# Antibody edits against phosphoribosyl-ATP pyrophosphatase

The target is phosphoribosyl-ATP pyrophosphatase from Saccharolobus islandicus, an enzyme of histidine biosynthesis. The site spans several helices and a short loop, mixing charged side chains with nonpolar and aromatic ones.

Target sequence: MSNEIVDKLYKVILDRIEKRPTGSYTAEIVNKGKAYVARKVGEESVETIVASLAENKERFISEVADLIYHLLVLMALEGVTPDDIYRELERRRK

Starting antibody Fv: VH: EVQLVQSGAEVKKPGASVKVSCKASGYTSTKIATHWVRQAPGQGLEWIGYIIPYSGATTYRRKFQGRVTMTADTSTSTVYMELSSLRSEDTAVYYCARPPRLFSTVSYWGQGTLVTVSS VL: DVQVTQSPSSLSASVGDRVTITCRSSQSIDPDDFGNSLSWYLHKPGKAPQLLIYETSNRASGVPDRFSGSGSGTDFTLTISSLQPEDFATYYCQQQDDGLLTFGQGTKVEIK

Computed backbone of the complex, before any changes:
């Protein structure tokens, strides 16, 4: 059984996509559509680069976390799980 | 460090409207909600709602639905809360507040804006 | 709508006393549910609220270690191990569900 934080976050994301509760940031961006979520991934990537080149370690960690989160939302909308990614990375070791 | 600076005190008559501003200085993300909370004399803290400045998305507590409007001007890092059809029970100190990151606890607070509604 | 209830509504205490304030939320707090948390604030007249405890038990930066939080599910506690003169204030628990905030009614701690 897994206690991995990424798997837990992905489960929360699936719940928000299903339930669309008021006050949920995840539900809000999903309601705006896949293109909006994809744009957010691009923006967080730029913010991560800026944090790396011009800010500090705390900011960088924060922006990478934001990027991972938005990537997980986009993956959920594509029907892609973290396990799918883990298996692909493992396949590339051969 | 983020600092939130609010507009000054207001005195209003019943039935009027008030618009309170909250300007962020320092680093701030427009994807992070800005909340409004008030405290009437002798009462506790009361959440009013939030706005996400980047998208303009808002959610209001049901009690305030129809009387509150929140807006944002991302070019000036300022959010606004307008409360209409004022009553004497709306006399309160109004605070803006926000978390530092997604899914984190609200920890930055403005200094508060006193709104007095009197006949 | 989530309901958050504090007990007691007020209390009188002396410097050096141990103070315990309880908080009950109608919605269970799941630490694995991102953005779902219980926090404690201190509020003094004329000042902005100050975060004391976040995510049940973590002290915010600069908060003295006499403040501690505990609890799970729907029942939570703030403890001040030895009350100091600056601790006479109103304390609020606050439940957060992502963007939705609910404050308890407050507990006023007064000098005896």
């Amino acid at each position: 059984m897994s206690n991995e934080i990424v798997d837990k976050l992905y489960k929360v994301i699936l719940d928000r996509i299903e339930k669309r509760p008021t006050g949920s940031y995840t539900a809000e961006i999903v309601n705006k559509g896949k293109a909006y979520v994809a744009r957010k991934v691009g923006e967080e990537s730029v913010e991560t680069i800026v944090a790396s080149l011009a800010e500090n370690k705390e900011r960088f960690i924060s922006e990478v976390a934001d990027l991972i989160y938005h990537l997980l939302v986009l993956m959920a909308l594509e029907g892609v799980t973290p396990d799918d990614i883990y298996r692909e990375l493992e396949r590339r070791r051969k | 460090e983020v600092q939130l600076v609010q507009s000054g005190a207001e005195v209003k008559k019943p039935g009027a409207s008030v618009k309170v501003s909250c300007k962020a200085s320092g680093y701030t993300s427009t994807k992070i909600a800005t909340h409004w909370v008030r405290q009437a004399p002798g009462q506790g803290l009361e959440w009013i709602g939030y706005i996400i400045p980047y998208s303009g998305a808002t959610t209001y507590r049901r009690k305030f639905q129809g009387r509150v409007t929140m807006t944002a001007d991302t070019s000036t890092s300022t959010v606004y809360m307008e409360l209409s059809s004022l009553r004497s029970e709306d006399t309160a100190v109004y605070y803006c507040a926000r978390p530092p990151r997604l899914f984190s606890t609200v920890s930055y607070w403005g200094q508060g804006t006193l709104v007095t509604v009197s006949s | 709508d989530v309901q958050v209830t504090q007990s007691p509504s007020s209390l009188s205490a002396s410097v050096g006393d141990r103070v315990t304030i309880t908080c009950r939320s109608s919605q269970s707090i799941d630490p694995d549910d991102f953005g779902n948390s219980l926090s404690w604030y201190l509020h003094k007249p004329g000042k902005a609220p100050q975060l004391l405890i976040y995510e049940t038990s973590n002290r915010a930066s600069g908060v003295p270690d006499r403040f501690s939080g505990s609890g799970s599910g729907t029942d939570f506690t703030l403890t001040i191990s030895s009350l100091q003169p600056e601790d006479f204030a109103t304390y609020y628990c606050q439940q957060q569900d992502d963007g939705l905030l609910t404050f308890g009614q407050g507990t006023k701690v007064e000098i005896k």

All structures and binding outcomes here are computational estimates, and none has been measured. Binder residues are marked HC (heavy chain) or LC (light chain) and numbered sequentially along each chain. Unmarked residues belong to the target.

## HC K31->Y, HC L102->K and LC D33->E

How do these edits compare with the starting design?

The variant scores far below it. Originally, HC K31 forms salt bridges with E44, E47 and D66, HC L102 rests against Y25 and Y69, and LC D33 pairs with R16. The variant cannot be placed reliably on the target, so its contacts and each edit's share of the loss are unknown.

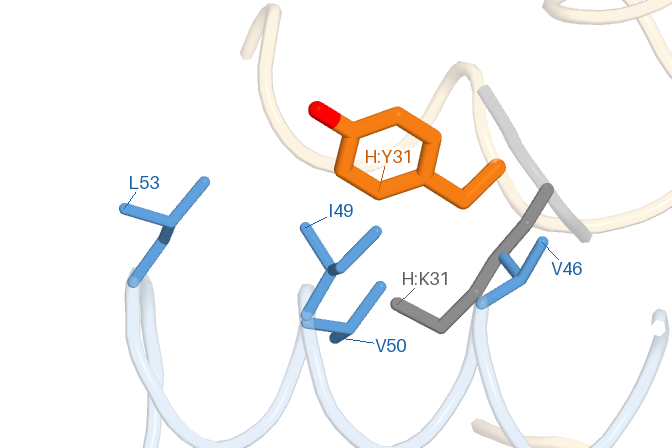
HC K31->Y is shown near V46, I49, V50 and L53, with the old binder overlaid on the new pose, the old side chain gray, the new one orange and target residues blue. In every panel, a dashed line is a polar contact in that particular model; only those that persist from model to model count as bonds in the text.

## HC Y27->Q, HC S55->K and LC F34->I

What follows from replacing two aromatic rings and adding a lysine?

Binding is predicted to diminish sharply. In the current lead, HC Y27 hydrogen-bonds to R59 and E63, HC S55 hydrogen-bonds to E28, and LC F34 lies against I5, K8 and L9. No dependable model shows which contacts survive.

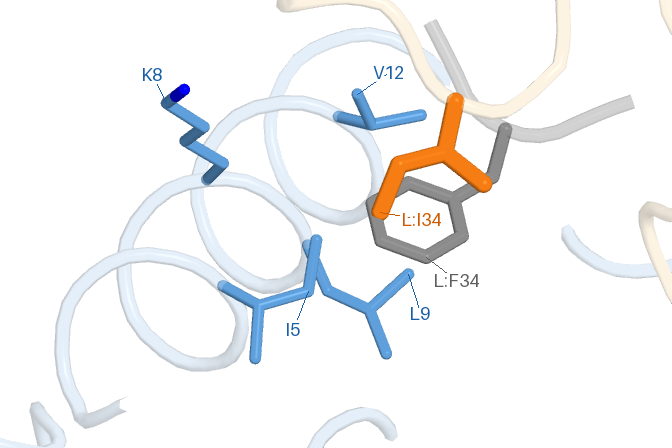
LC F34->I is shown with I5, K8, L9 and V12.

## HC Y27->E and LC D32->E

How does glutamate fare at both positions?

It is predicted to impair binding severely. The old residues contact R59 and K8, respectively, and the new arrangement is uncertain. Although both partners are positive, HC E27 might be repelled by E63, or the longer LC E32 might fit K8 poorly.

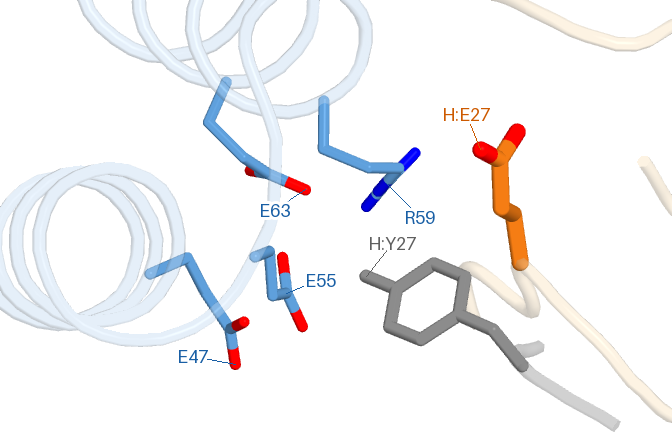
HC Y27->E appears with E47, E55, R59 and E63.

## LC D33->S and LC G99->L

What happens when an acid becomes serine and a glycine becomes leucine?

The pair is predicted to boost binding greatly, and both edits enter the current lead. LC S33 replaces the salt bridge to R16 with a hydrogen bond. LC L99 keeps glycine's backbone hydrogen bond to G23 and adds packing against G23 and Y25, while HC F103 also reaches Y25. Burying that ring plausibly helps, though neither edit is tested alone.

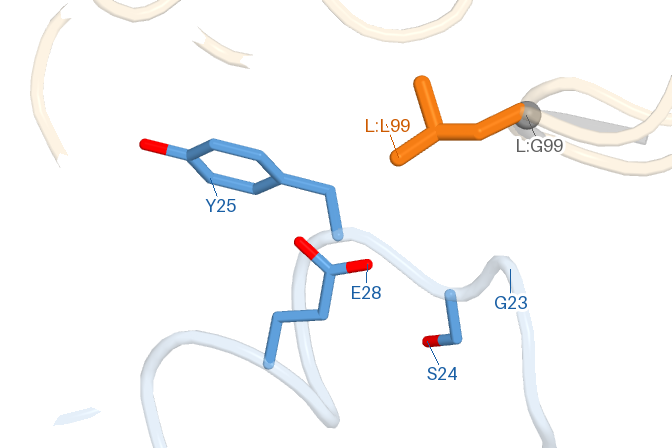
LC G99->L appears with G23, S24, Y25 and E28.

## HC Y54->D, HC S55->T and LC L99->Y

Where does this combination rank?

It scores below the current lead. HC Y54 touches Y36, K40 and E43, whereas HC D54 hydrogen-bonds to Y36 and pairs with K40, close to the like charge of E43. HC T55 sits closer against K32 and Y36 than serine does. LC Y99 keeps leucine's contacts, but HC I52 and HC F103 lose Y25, perhaps through crowding.

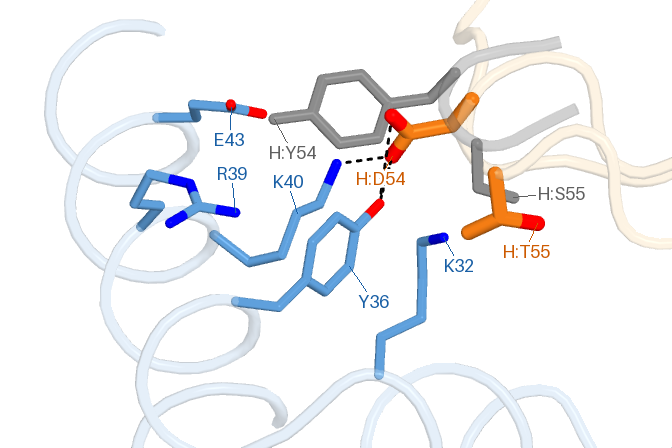
HC Y54->D and HC S55->T are shown with K32, Y36, K40 and E43.

## HC Y54->E and LC L99->Y

What about a longer acid alongside the same tyrosine?

This is also predicted to diminish binding. HC E54 trades the ring's packing and hydrogen bond for a K40 salt bridge, again near E43. LC Y99 retains G23 and Y25, yet the same heavy-chain contacts with Y25 disappear. Either edit could be responsible.

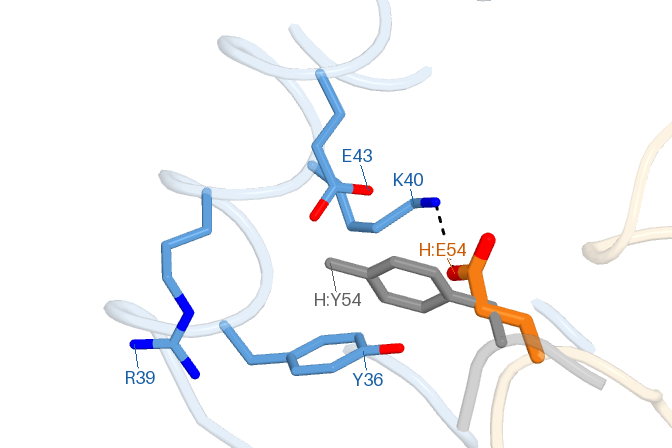
HC Y54->E is drawn with Y36, R39, K40 and E43.

## HC T34->I, HC Y54->D and LC Q96->R

How does the aspartate fare with different companions?

The variant scores slightly above the current lead and replaces it. HC D54 again exchanges aromatic packing for a K40 salt bridge beside E43. The other two positions have no lasting target contact before or after, so the source of this small gain is unclear.

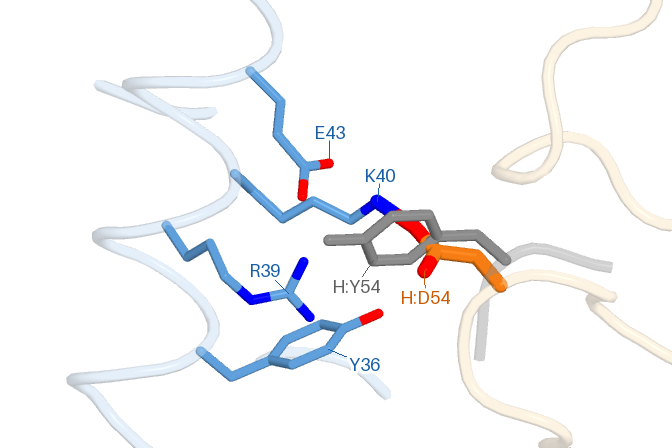
HC Y54->D is drawn with Y36, R39, K40 and E43.

## HC F103->V, LC F34->K and LC L99->Q

What if three hydrophobic side chains become smaller or more polar?

The edits are predicted to impair binding greatly. Beforehand, HC F103 contacts Y25 and Y69, LC F34 covers I5, K8, L9 and V12, and LC L99 meets G23 and Y25. Lost nonpolar packing is a reasonable guess, but no reliable structure emerges to check it.

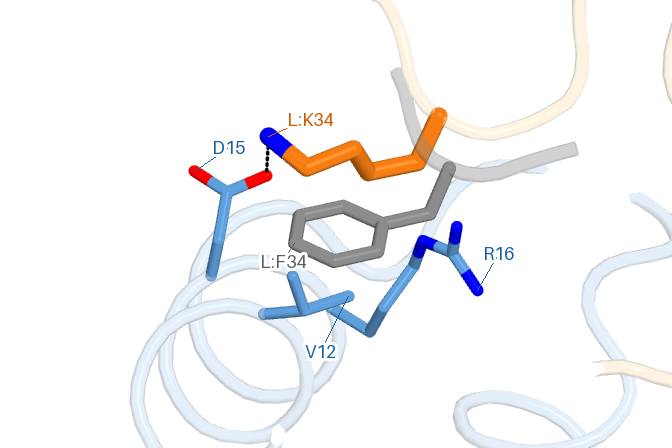
LC F34->K appears near V12, D15 and R16, with the old binder overlaid on the new pose.

## HC A57->K and LC D98->Y

How do larger side chains fare here?

They score far below the current lead, in which HC A57 touches E28 while LC D98 meets G23 and S24 and hydrogen-bonds to the Y25 backbone. Extra bulk may disrupt either fit, although the variant's placement is unresolved.

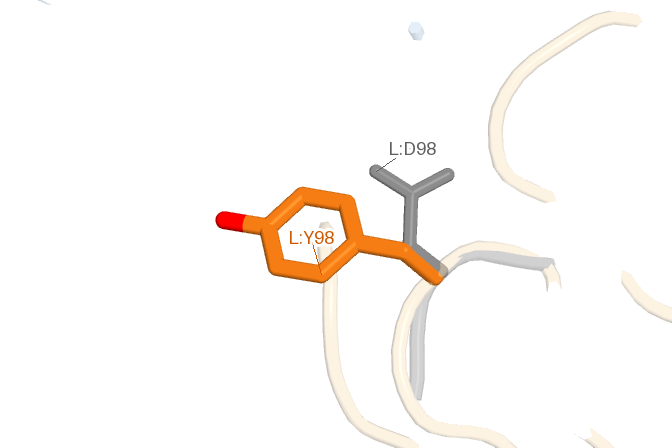
LC D98->Y is shown with the old binder overlaid on the new pose.

## HC S55->T and LC R96->Q

What comes of adding a methyl group and restoring glutamine?

The pair is predicted to improve binding slightly, and both edits carry forward. HC S55 only grazes K32 and Y36, whereas threonine settles against both. LC position 96 has no steady contact either way. The added packing may explain the gain, but it is not isolated.

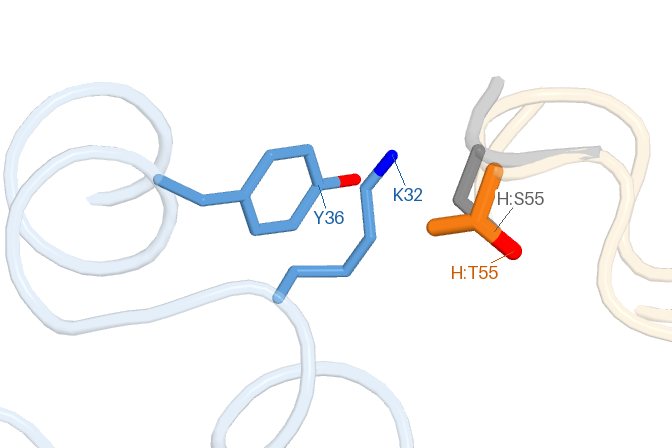
HC S55->T appears with K32 and Y36.

## HC D54->Y, HC T55->S and LC D98->S

What do two reversions and a new serine do?

They are predicted to diminish binding steeply, leaving no trustworthy pose. The replaced HC residues contact K32, Y36 and K40, and LC D98 holds the Y25 backbone. Because an earlier lead accommodates both HC Y54 and HC S55, suspicion falls on LC D98->S.

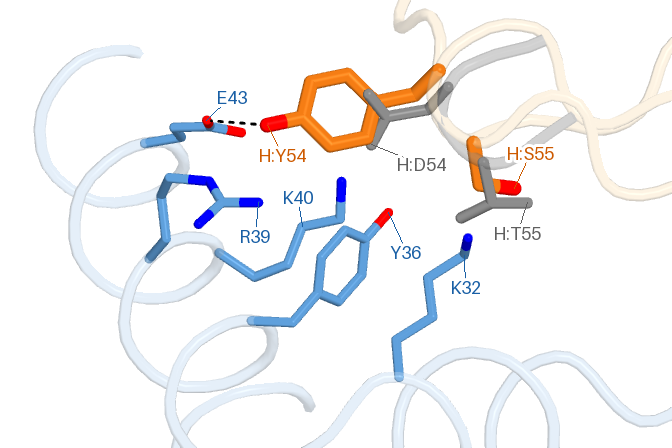
HC D54->Y and HC T55->S are shown with K32, Y36, K40 and E43.

## LC F34->K and LC L99->N

How does a more polar light chain compare?

It scores far below the current lead. LC K34 merely brushes L9, V12 and R16, giving up phenylalanine's broad contact with the helix. LC N99 keeps the backbone bond to G23 but loses packing against G23 and Y25. Both changes suggest that covering nonpolar surface matters.

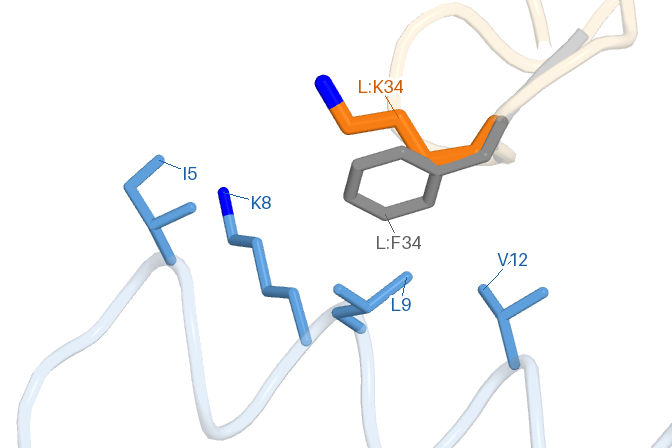
LC F34->K is drawn with I5, K8, L9 and V12.

## HC R101->S and LC L99->Y

What is the effect of removing an arginine while introducing tyrosine?

Binding is predicted to diminish greatly. HC position 101 only skims S62 in either form, and LC Y99 keeps leucine's partners. Elsewhere, HC K31 loses packing with E44 and HC T55 with Y36, but other contacts form. These shifts do not explain so large a drop.

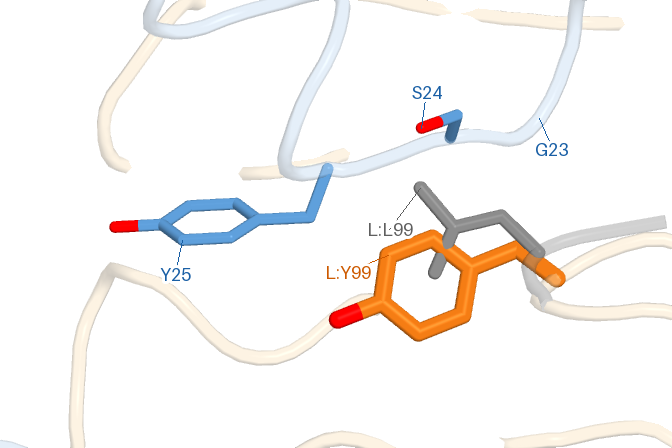
LC L99->Y appears with G23, S24 and Y25.

## HC P99->G and LC L99->Y

What if that tyrosine accompanies a swap of proline for glycine?

The variant scores far below the current lead. Neither HC P99 nor HC G99 steadily touches the target, though glycine may loosen the loop. LC Y99 preserves the local contacts, while HC F103 loses Y25 and HC K31 loses packing with E44 and H70.

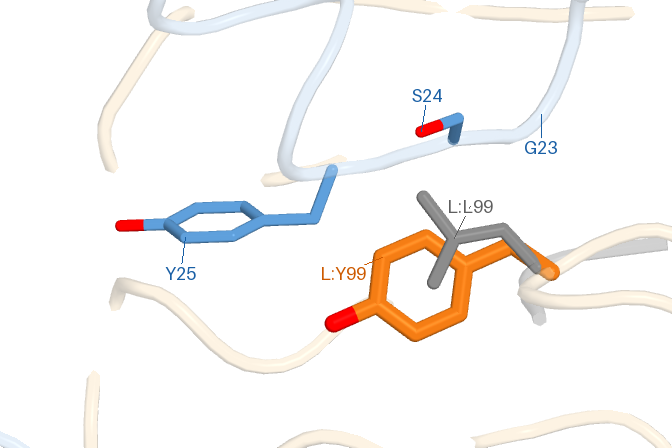
LC L99->Y is shown beside G23, S24 and Y25.

## HC D54->I, HC L102->W and LC L99->N

Where do isoleucine, tryptophan and asparagine leave the design?

Together they are predicted to impair binding severely. They remove the acid paired with K40, enlarge the side chain against Y25 and Y69, and replace the leucine against G23 and Y25. Any of these could hurt, and the model is too uncertain to reveal new contacts.

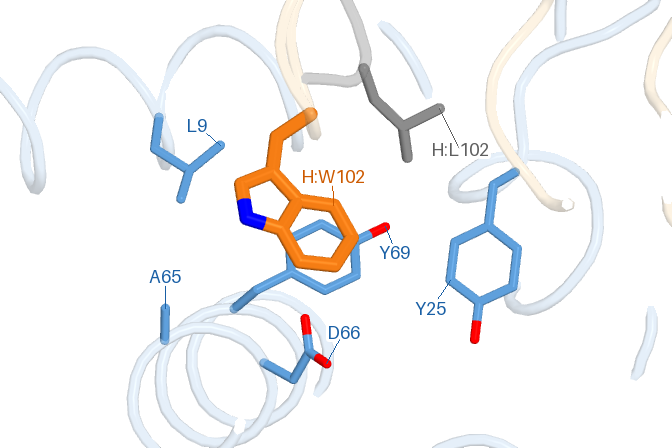
HC L102->W appears near L9, Y25, D66 and Y69, with the old binder overlaid on the new pose.

## HC T55->D and LC F34->V

How do an added acid and a smaller hydrophobic residue fare?

They score slightly below the current lead. HC D55 gains a salt bridge to K32 and swaps packing against Y36 for a hydrogen bond. LC V34 loses I5, K8 and L9 but keeps V12, reaches Y69 and bonds to R16 through its backbone. The new contacts may partly offset the losses.

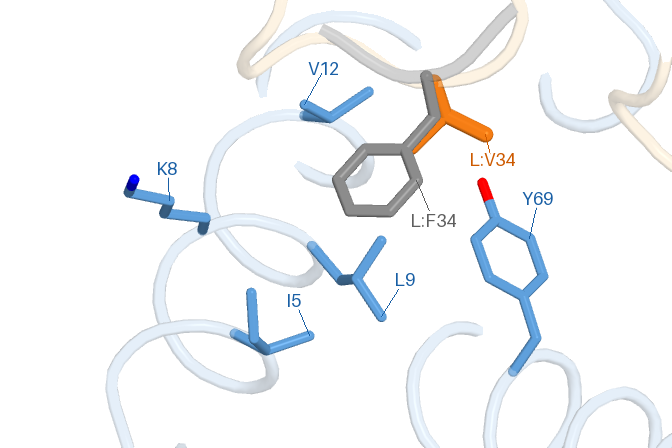
LC F34->V is drawn with I5, K8, L9, V12 and Y69.

## HC Y27->N and HC K31->T

What happens with shorter, neutral polar residues here?

Predicted binding is essentially unchanged, and the current lead stays. HC N27 retains little of tyrosine's contact with R59. HC T31 gives up the salt bridges to E44 and D66, keeps Y25 and hydrogen-bonds to K40. Those salt bridges therefore seem replaceable.

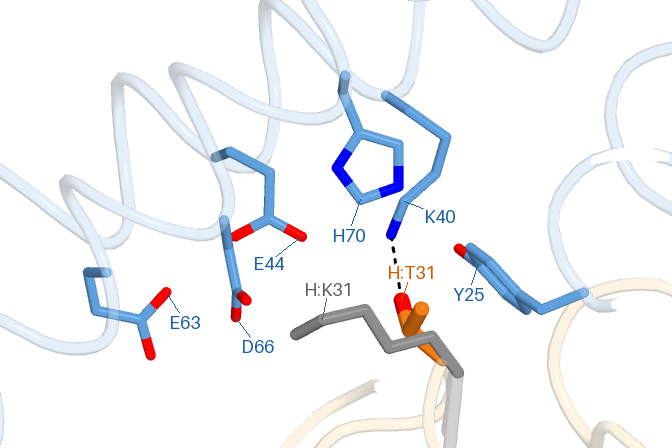
HC K31->T appears with Y25, K40, E44, D66 and H70.

## HC R101->S, LC P31->E and LC L99->Y

How do the serine and tyrosine edits fare with an added glutamate?

The variant scores below the current lead. HC S101 loses arginine's faint contact with S62, and LC position 31 makes no steady contact before or after. LC Y99 keeps G23 and Y25, but HC F103 and LC D98 lose their hold on Y25, and the LC D32 salt bridge to K8 breaks. These losses may contribute.

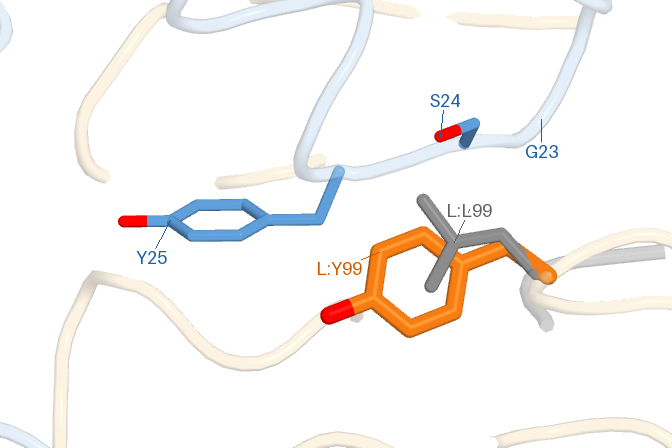
LC L99->Y is drawn with G23, S24 and Y25.

## The design with HC T34->I, HC Y54->D, HC S55->T, LC D33->S and LC G99->L

The best design overall carries these five edits. It scores far above the start, and its interface is predicted with confidence.

Final sequence: VH: EVQLVQSGAEVKKPGASVKVSCKASGYTSTKIAIHWVRQAPGQGLEWIGYIIPDTGATTYRRKFQGRVTMTADTSTSTVYMELSSLRSEDTAVYYCARPPRLFSTVSYWGQGTLVTVSS VL: DVQVTQSPSSLSASVGDRVTITCRSSQSIDPDSFGNSLSWYLHKPGKAPQLLIYETSNRASGVPDRFSGSGSGTDFTLTISSLQPEDFATYYCQQQDDLLLTFGQGTKVEIK

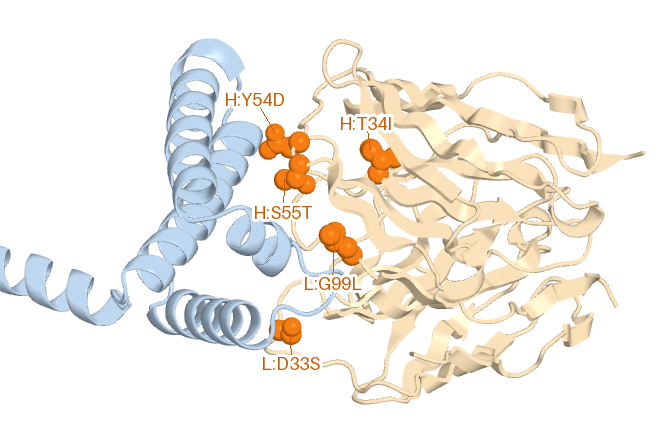
The whole complex shows the target in pale blue and the binder in pale orange, with side chains that differ from the start as orange spheres.

## What this target wants from a binder

The predictions favor hydrophobic cover around G23, Y25 and Y69, supplied by LC L99, HC L102 and HC F103, with LC F34 against the helix from I5 to V12. Around these, they favor compact polar residues: LC D98 at the Y25 backbone, LC S33 at R16, LC D32 at K8 and, more tentatively, HC D54 at K40 and HC T55 at K32 and Y36. HC positions 27 and 31 appear to tolerate short, neutral polar side chains.

The predictions disfavor variants with tyrosine, asparagine or glutamine at LC 99, lysine at LC 34, or the tested replacements of LC D98, HC L102 and HC F103. Since every variant combines edits, these preferences are inferences, firmest where the same pattern recurs with different companions.